The target is an RNA-binding S4 domain-containing protein from Sphingobium. Its site combines strands, neighbouring loops and a helix edge, mixing hydrophobic side chains with arginines and histidines.

Target sequence: MADSAPAGNHGPSLRIDKFLWFARLAKSRSMAQKMAEDGHIRLNGRRIERAHSPVRAGDLITFPHPSGVRVVRVVQLPGRRGPAPEAQTCYEELKLGN

Starting nanobody: QVQLQESGGGLVQPGGSLRLSCAASGFTISDYFMNWVRQAPGEGREWVSSIDGDSGGTYYADSVKGRFTIARDNVKNTLYLLMDSLKSDDTAVYYCARIVIDKSEREAWMESWGQGTQVTVSS

Backbone model:
């Protein structure tokens, strides 16, 4: 499948499955792929169904987690699945309040 | 204007069942992750369950898995929580909420909680 992005988007991107895996928001690349392909993820409020959907800095990713639905803001795109402190620099978790 | 109105709570014995409803107006629930949260007396709010209004994908806190079922009816614009095998620990006021994403401001929040509906499980 070809990568897709909304019109007007530009700058560096990373597949959402790699982003989730590298940023340690999914425990494996295959889990990240399944999350995206099963329609569990919203990117900037829109549900996506493709593991190769492009992610860019500034994007908001909404996804389920055992602790609840989480929203993260992408800060930078990781180049690898590094240690947890490195991975945590790639996103900022948005507090949803009560 | 956005409104959420919860109903269906009541007093039940342990092991009992209830069905909660949340009528939404001012927005279309299929556009959002919709949520049930609960608050026991003197406690903070606890996430219970979520459903993606578009896909119908469902998610549950470990404490309620296998006992609670979240559902929605996009035609009636209504969210439901079917609660089975109720325990005393489930006693709380239950609220529904939506997650709002504002891409231009790069912000997100949980919004438009109604008055809630009381669920009381006691012997």
């Amino acid at each position: 499948m070809a990568d897709s992005a909304p019109a007007g988007n530009h700058g560096p991107s990373l597949r959402i499955d790699k982003f989730l895996w590298f940023a340690r928001l999914a425990k494996s690349r295959s889990m990240a792929q399944k999350m995206a392909e099963d329609g569990h993820i919203r990117l900037n409020g829109r549900r996506i169904e493709r593991a190769h959907s492009p992610v860019r800095a500034g994007d908001l990713i909404t996804f389920p987690h055992p602790s609840g639905v989480r929203v993260v803001r992408v800060v930078q795109l990781p180049g690898r699945r590094g240690p947890a402190p490195e991975a945590q620099t790639c996103y900022e978790e948005l507090k949803l309040g009560n | 204007q956005v409104q959420l109105q919860e109903s269906g709570g009541g007093l039940v014995q342990p092991g009992g069942s209830l069905r909660l409803s949340c009528a939404a107006s001012g927005f279309t629930i299929s556009d959002y992750f919709m949520n049930w949260v609960r608050q026991a007396p003197g406690e903070g709010r606890e996430w219970v369950s979520s459903i993606d209004g578009d896909s119908g994908g469902t998610y549950y806190a470990d404490s309620v898995k296998g006992r609670f079922t979240i559902a929605r009816d996009n035609v009636k614009n209504t969210l439901y929580l079917l609660m089975d095998s109720l325990k005393s620990d489930d006693t709380a006021v239950y609220y529904c909420a939506r997650i709002v994403i504002d891409k231009s401001e790069r912000e997100a929040w949980m919004e438009s909680w109604g008055q809630g509906t009381q669920v009381t499980v006691s012997s």

All structures and outcomes here are predictions, with no affinity measurements behind them. Each round mutates the template, the best design so far. Numbering is sequential along each chain, and residues are the nanobody's unless labelled as the target's.

## Round 1: Positive charges

In CDR3, K103 touches target N44, while R106 contacts target G58 and makes a backbone hydrogen bond with target R73. What do K103->V and R106->Y do?

Prediction: Binding is reduced, and the template stays. The variant has no reliable placement, so contacts cannot explain why.

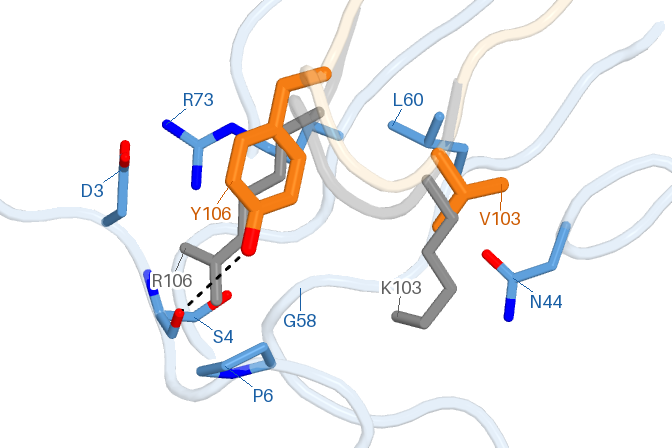
K103->V and R106->Y near target N44, G58 and R73, with old side chains gray, new ones orange and target residues blue. Dashes in these pictures mark polar contacts in a single prediction; the text follows the consensus of the predictions, so the two can differ.

## Round 2: A ring and a bridge

F33 in CDR1 rests against target R42, T62 and V69; E107 in CDR3 forms a salt bridge with target R73. How do F33->Y and E107->G fare?

Prediction: The effect is strongly negative, and docking is uncertain. The added hydroxyl or a floppier CDR3 could be responsible.

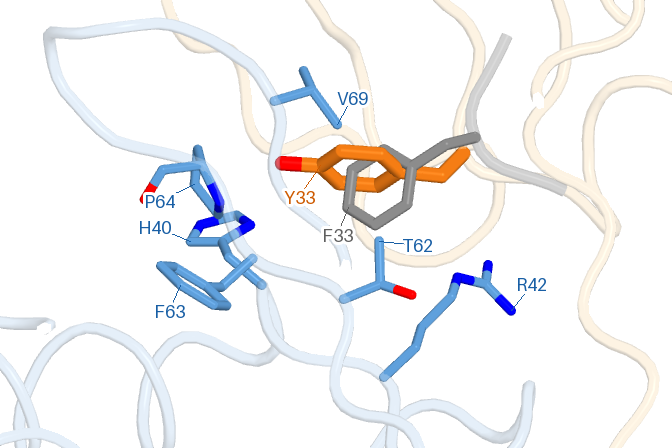
F33->Y beside target R42, T62 and V69.

## Round 3: Smaller side chains

K103 meets target N44, and W109 in CDR3 grazes target L96. What follows from K103->G and W109->I?

Prediction: Binding is greatly reduced, with no dependable complex. Both mutations may loosen the loop's shape.

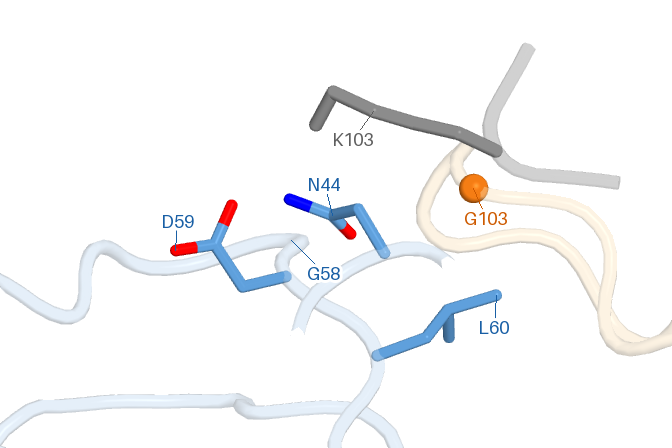
K103->G, overlaid on the template's pose, near target N44 and L60.

## Round 4: A larger ring

F33 lies against target R42, T62 and V69, and K103 against target N44. What if F33->W accompanies K103->V?

Prediction: Binding is greatly improved, and this becomes the template. W33 covers target H40, T62, P64 and V69, while V103 still meets target N44. S55 gains a hydrogen bond to the backbone of target G39, although E107 loses its salt bridge. The broader ring plausibly fills this surface better, but neither mutation is tested alone.

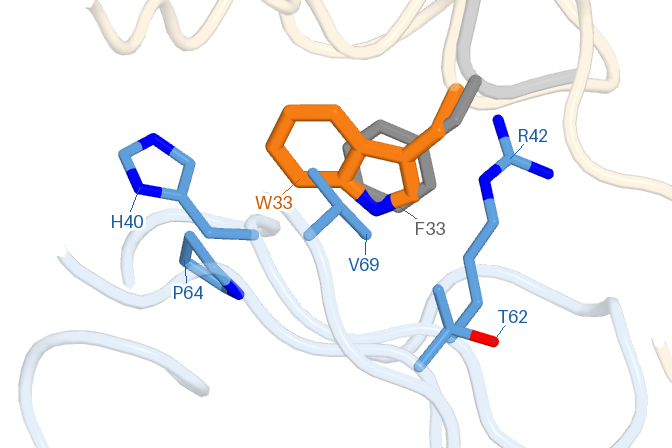
F33->W among target H40, T62, P64 and V69.

## Round 5: All three loops

S30 in CDR1 has a backbone hydrogen bond with target R42. Y59 in CDR2 hydrogen-bonds to target H40 and touches target P64; R106 contacts target G58 and R73. What comes of S30->K, Y59->N and R106->Y?

Prediction: The effect is positive, and all three carry forward. K30 keeps the backbone bond, N59 bonds to the backbone of target H65, and Y106 retains both neighbours without the hydrogen bond. W33 and S55 gain hydrogen bonds with target H40. That network may help, as may removing a positive charge beside target R73.

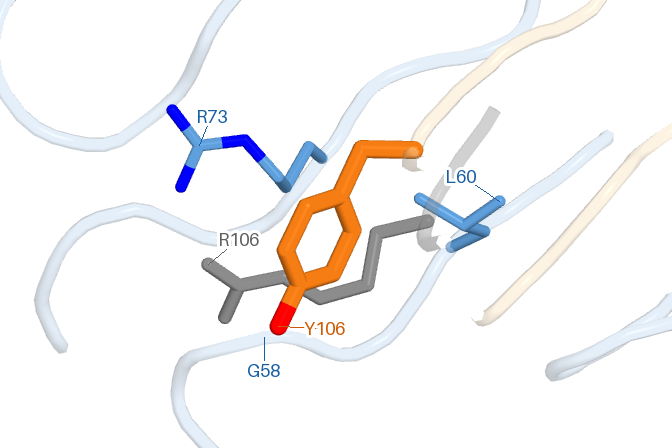
R106->Y beside target G58, L60 and R73.

## Round 6: Moving rings and charges

D54 in CDR2 forms a salt bridge with target R47, A108 in CDR3 nestles against target V71 and L94, and W109 skims target L96. How about D54->Y, A108->Y and W109->E?

Prediction: Binding is sharply reduced, and no trustworthy arrangement emerges. Tyrosine may be too large at 108, and glutamate may suit its hydrophobic surroundings poorly.

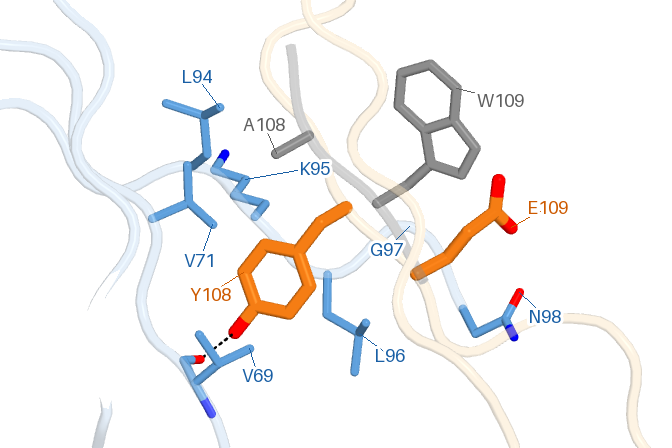
A108->Y and W109->E near target V71, L94 and L96.

## Round 7: Two acids

D54 pairs with target R47, while E107 now only brushes target L60 and L94. What happens with D54->G and E107->Q?

Prediction: Binding is improved, and both join the template. G54 has only faint contact with target R42 and R47, and Q107 stays peripheral. The salt bridge appears dispensable, but the contacts do not explain the gain.

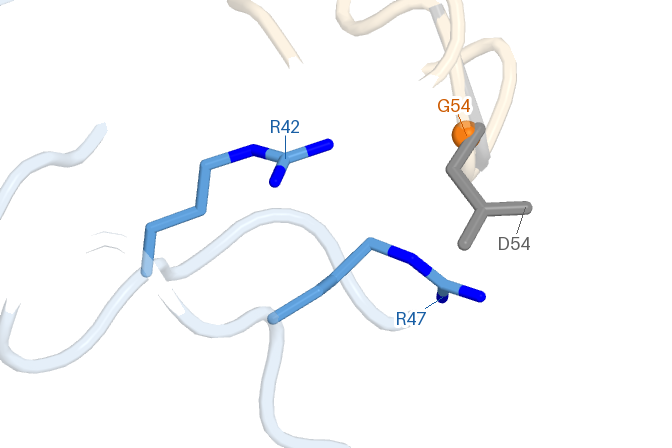
D54->G beside target R42 and R47.

## Round 8: Branched side chains

D31 in CDR1 makes a backbone hydrogen bond with target R42, and G57 in CDR2 just reaches target H40. What do D31->I and G57->V bring?

Prediction: The effect is negative, so neither is kept. I31 preserves the bond and V57 presses against target H40, but W33 loses its hold on that histidine. Bulk at 57 may disturb this pairing.

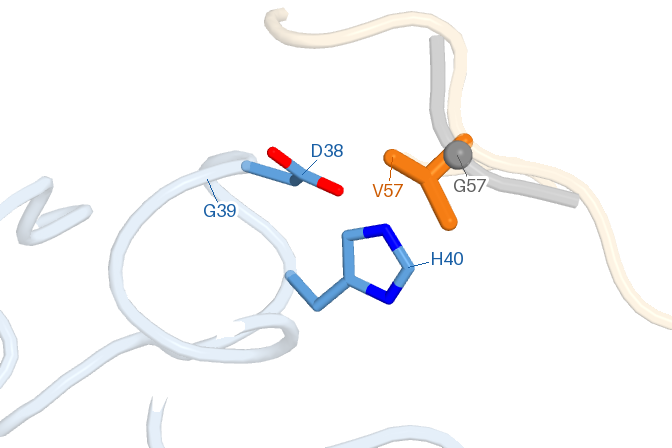
G57->V near target D38, G39 and H40.

## Round 9: Hydrophobic shapes

W33 spans target H40, T62, P64 and V69. In CDR3, I101 contacts target N44, G45, L60 and V71, and W109 grazes target L96. Do W33->Y, I101->L and W109->I matter?

Prediction: Binding is greatly reduced. Y33 keeps the bond to target H40's backbone but trades packing against target H40 and P64 for target R42. L101 loses target G45, and I109 remains marginal. Poorer shape matching is a likely cause.

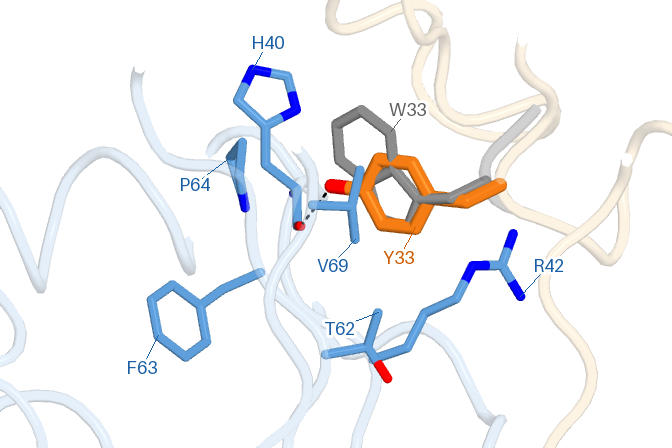
W33->Y among target H40, R42, T62 and P64.

## Round 10: The end of CDR3

A108 sits against target V71 and L94, and M110 against target L96. Where do A108->F and M110->V lead?

Prediction: The effect is strongly negative, leaving the binding mode unresolved. As in round 6, a ring may crowd position 108; valine may also lack methionine's reach.

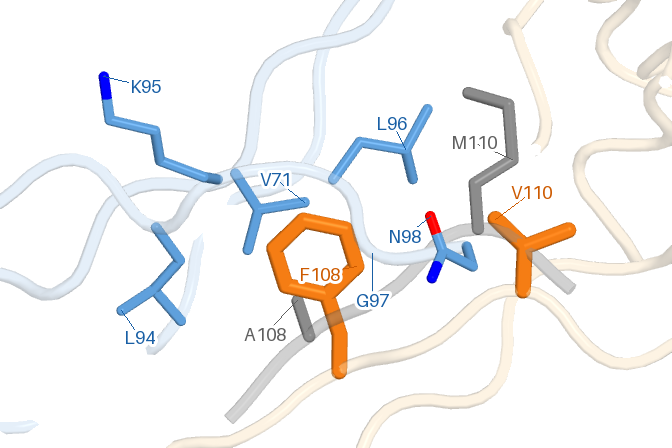
A108->F and M110->V near target V71, L94 and L96.

## Round 11: Paired aspartates

Y106 leans on target G58 and R73, and A108 on target V71 and L94. How does this surface receive Y106->D and A108->D?

Prediction: Binding is heavily reduced, without a credible docking. Burying charge among hydrophobic residues and losing the ring probably outweigh any attraction to target R73.

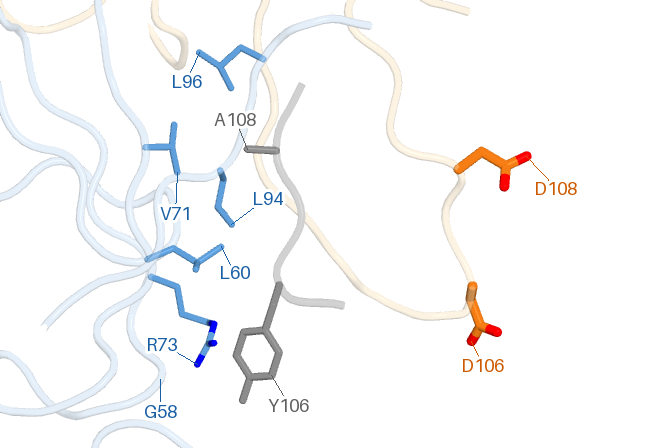
Y106->D and A108->D, overlaid on the template's pose, near target V71, R73 and L94.

## Round 12: The CDR2 turn

S55 hydrogen-bonds to target H40 and the backbone of target G39; G57 brushes target H40. What about S55->Y and G57->D?

Prediction: A large negative effect follows, and the geometry is uncertain. Tyrosine probably cannot reproduce serine's short-range bonds, and aspartate may be repelled by target D38.

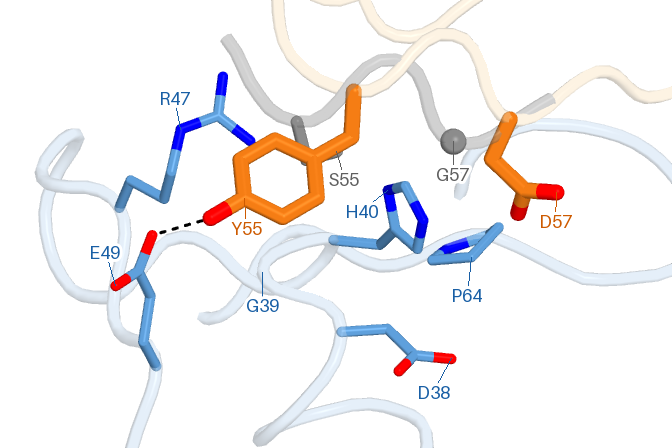
S55->Y and G57->D near target D38, G39 and H40.

## Round 13: Leucines and a tyrosine

G57 skims target H40, N59 bonds to target H65's backbone, and I101 meets target N44, G45, L60 and V71. What results from G57->L, N59->Y and I101->L?

Prediction: Binding is sharply reduced. L57 and Y59 engage target H40 while W33 loses it, S55 loses its bond to target G39, and L101 again misses target G45. Competition around the histidine may contribute.

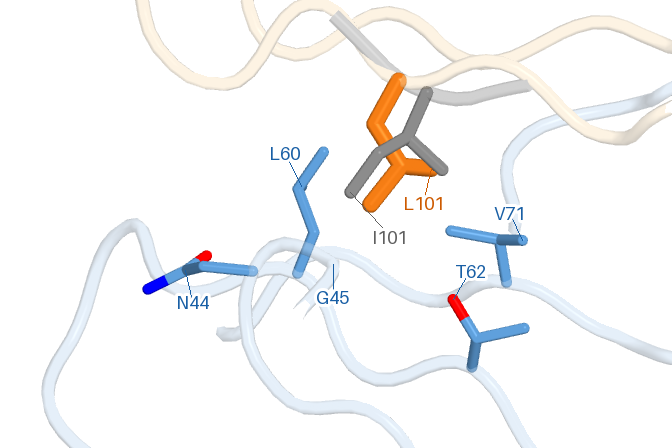
I101->L among target N44, G45, L60 and V71.

## Round 14: Small extensions

G57 lightly contacts target H40, as D102 in CDR3 does target L60. How do G57->S and D102->E compare with the template?

Prediction: The effect is strongly negative. S57 hydrogen-bonds to target H40, but W33 and S55 lose their bonds to it. E102 stays peripheral, and I101 loses target N44. The new bond seemingly comes at the expense of a better network.

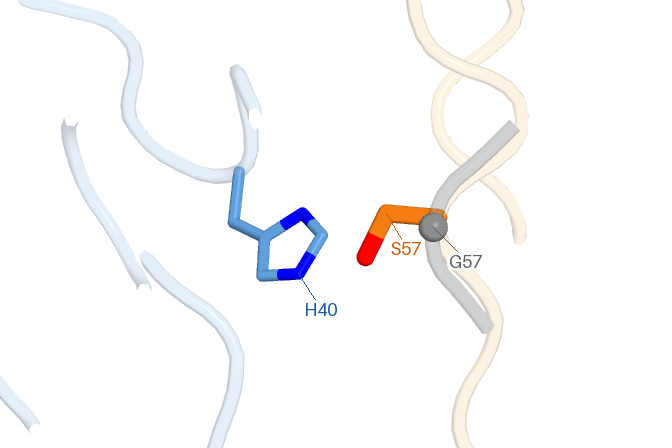
G57->S beside target H40.

## Round 15: Revisiting the tryptophans

K30 has its backbone bond with target R42, W33 covers target H40, T62, P64 and V69, and W109 brushes target L96. What do K30->S, W33->Y and W109->I produce?

Prediction: Binding is greatly reduced, despite new backbone bonds from A108 and M110 to target G97. S30 keeps its bond, Y33 shifts as in round 9, and Y106 loses target G58. Both rounds replace the same tryptophans, suggesting that at least one matters.

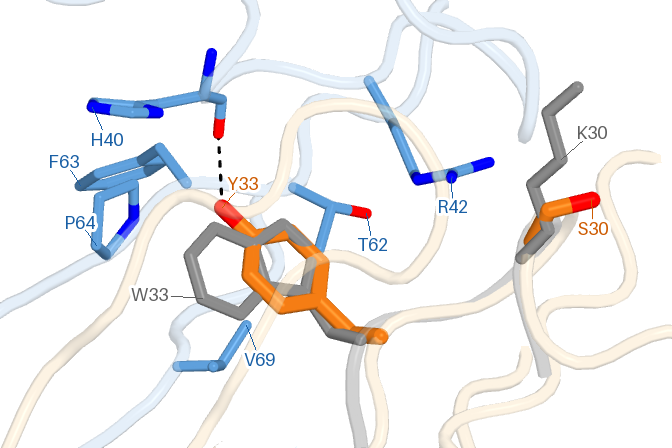
W33->Y and K30->S near target H40, R42 and P64.

## Round 16: Serine and isoleucine

S55 bonds with target G39 and H40, while I99 in CDR3 lies against target V69 and L96. What is the effect of S55->G and I99->D?

Prediction: It is strongly negative, and the nanobody cannot be placed reliably. Losing serine's hydroxyl and putting charge on a hydrophobic patch are both plausible causes.

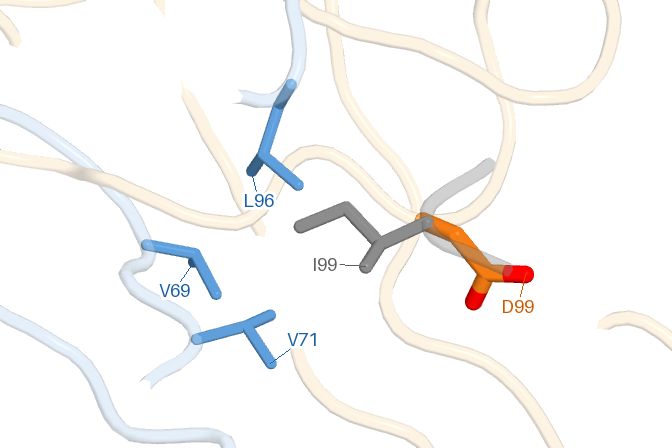
I99->D, overlaid on the template's pose, near target V69, V71 and L96.

## What the target favors

The best design comes from round 7, with predicted binding greatly improved over the start. It carries S30->K, F33->W, D54->G, Y59->N, K103->V, R106->Y and E107->Q.

Final sequence: QVQLQESGGGLVQPGGSLRLSCAASGFTIKDYWMNWVRQAPGEGREWVSSIDGGSGGTNYADSVKGRFTIARDNVKNTLYLLMDSLKSDDTAVYYCARIVIDVSEYQAWMESWGQGTQVTVSS

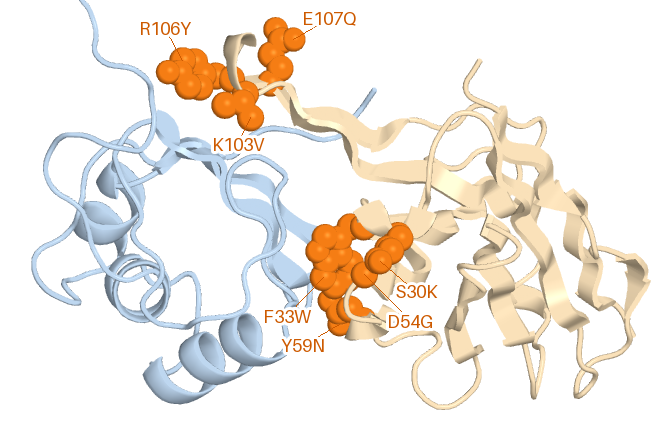
The final complex, with the target pale blue, the nanobody pale orange and mutated side chains as orange spheres.

Because mutations always come in groups, individual preferences remain inferences. Around target H40, the predictions favor broad, aromatic W33, small, polar S55 and glycine at 57, with N59 reaching the nearby target backbone. Target R42 is held by a salt bridge from D52 and backbone bonds from positions 30 and 31, while framework W47 covers target S67 and G68.

In CDR3, they favor hydrophobic I99, I101 and M110, compact A108, and Y106 beside target R73. They argue against side chains at 57, rings at 108, acids facing the hydrophobic patch, and replacing W33 or W109. Salt bridges to target R47 and R73 appear optional.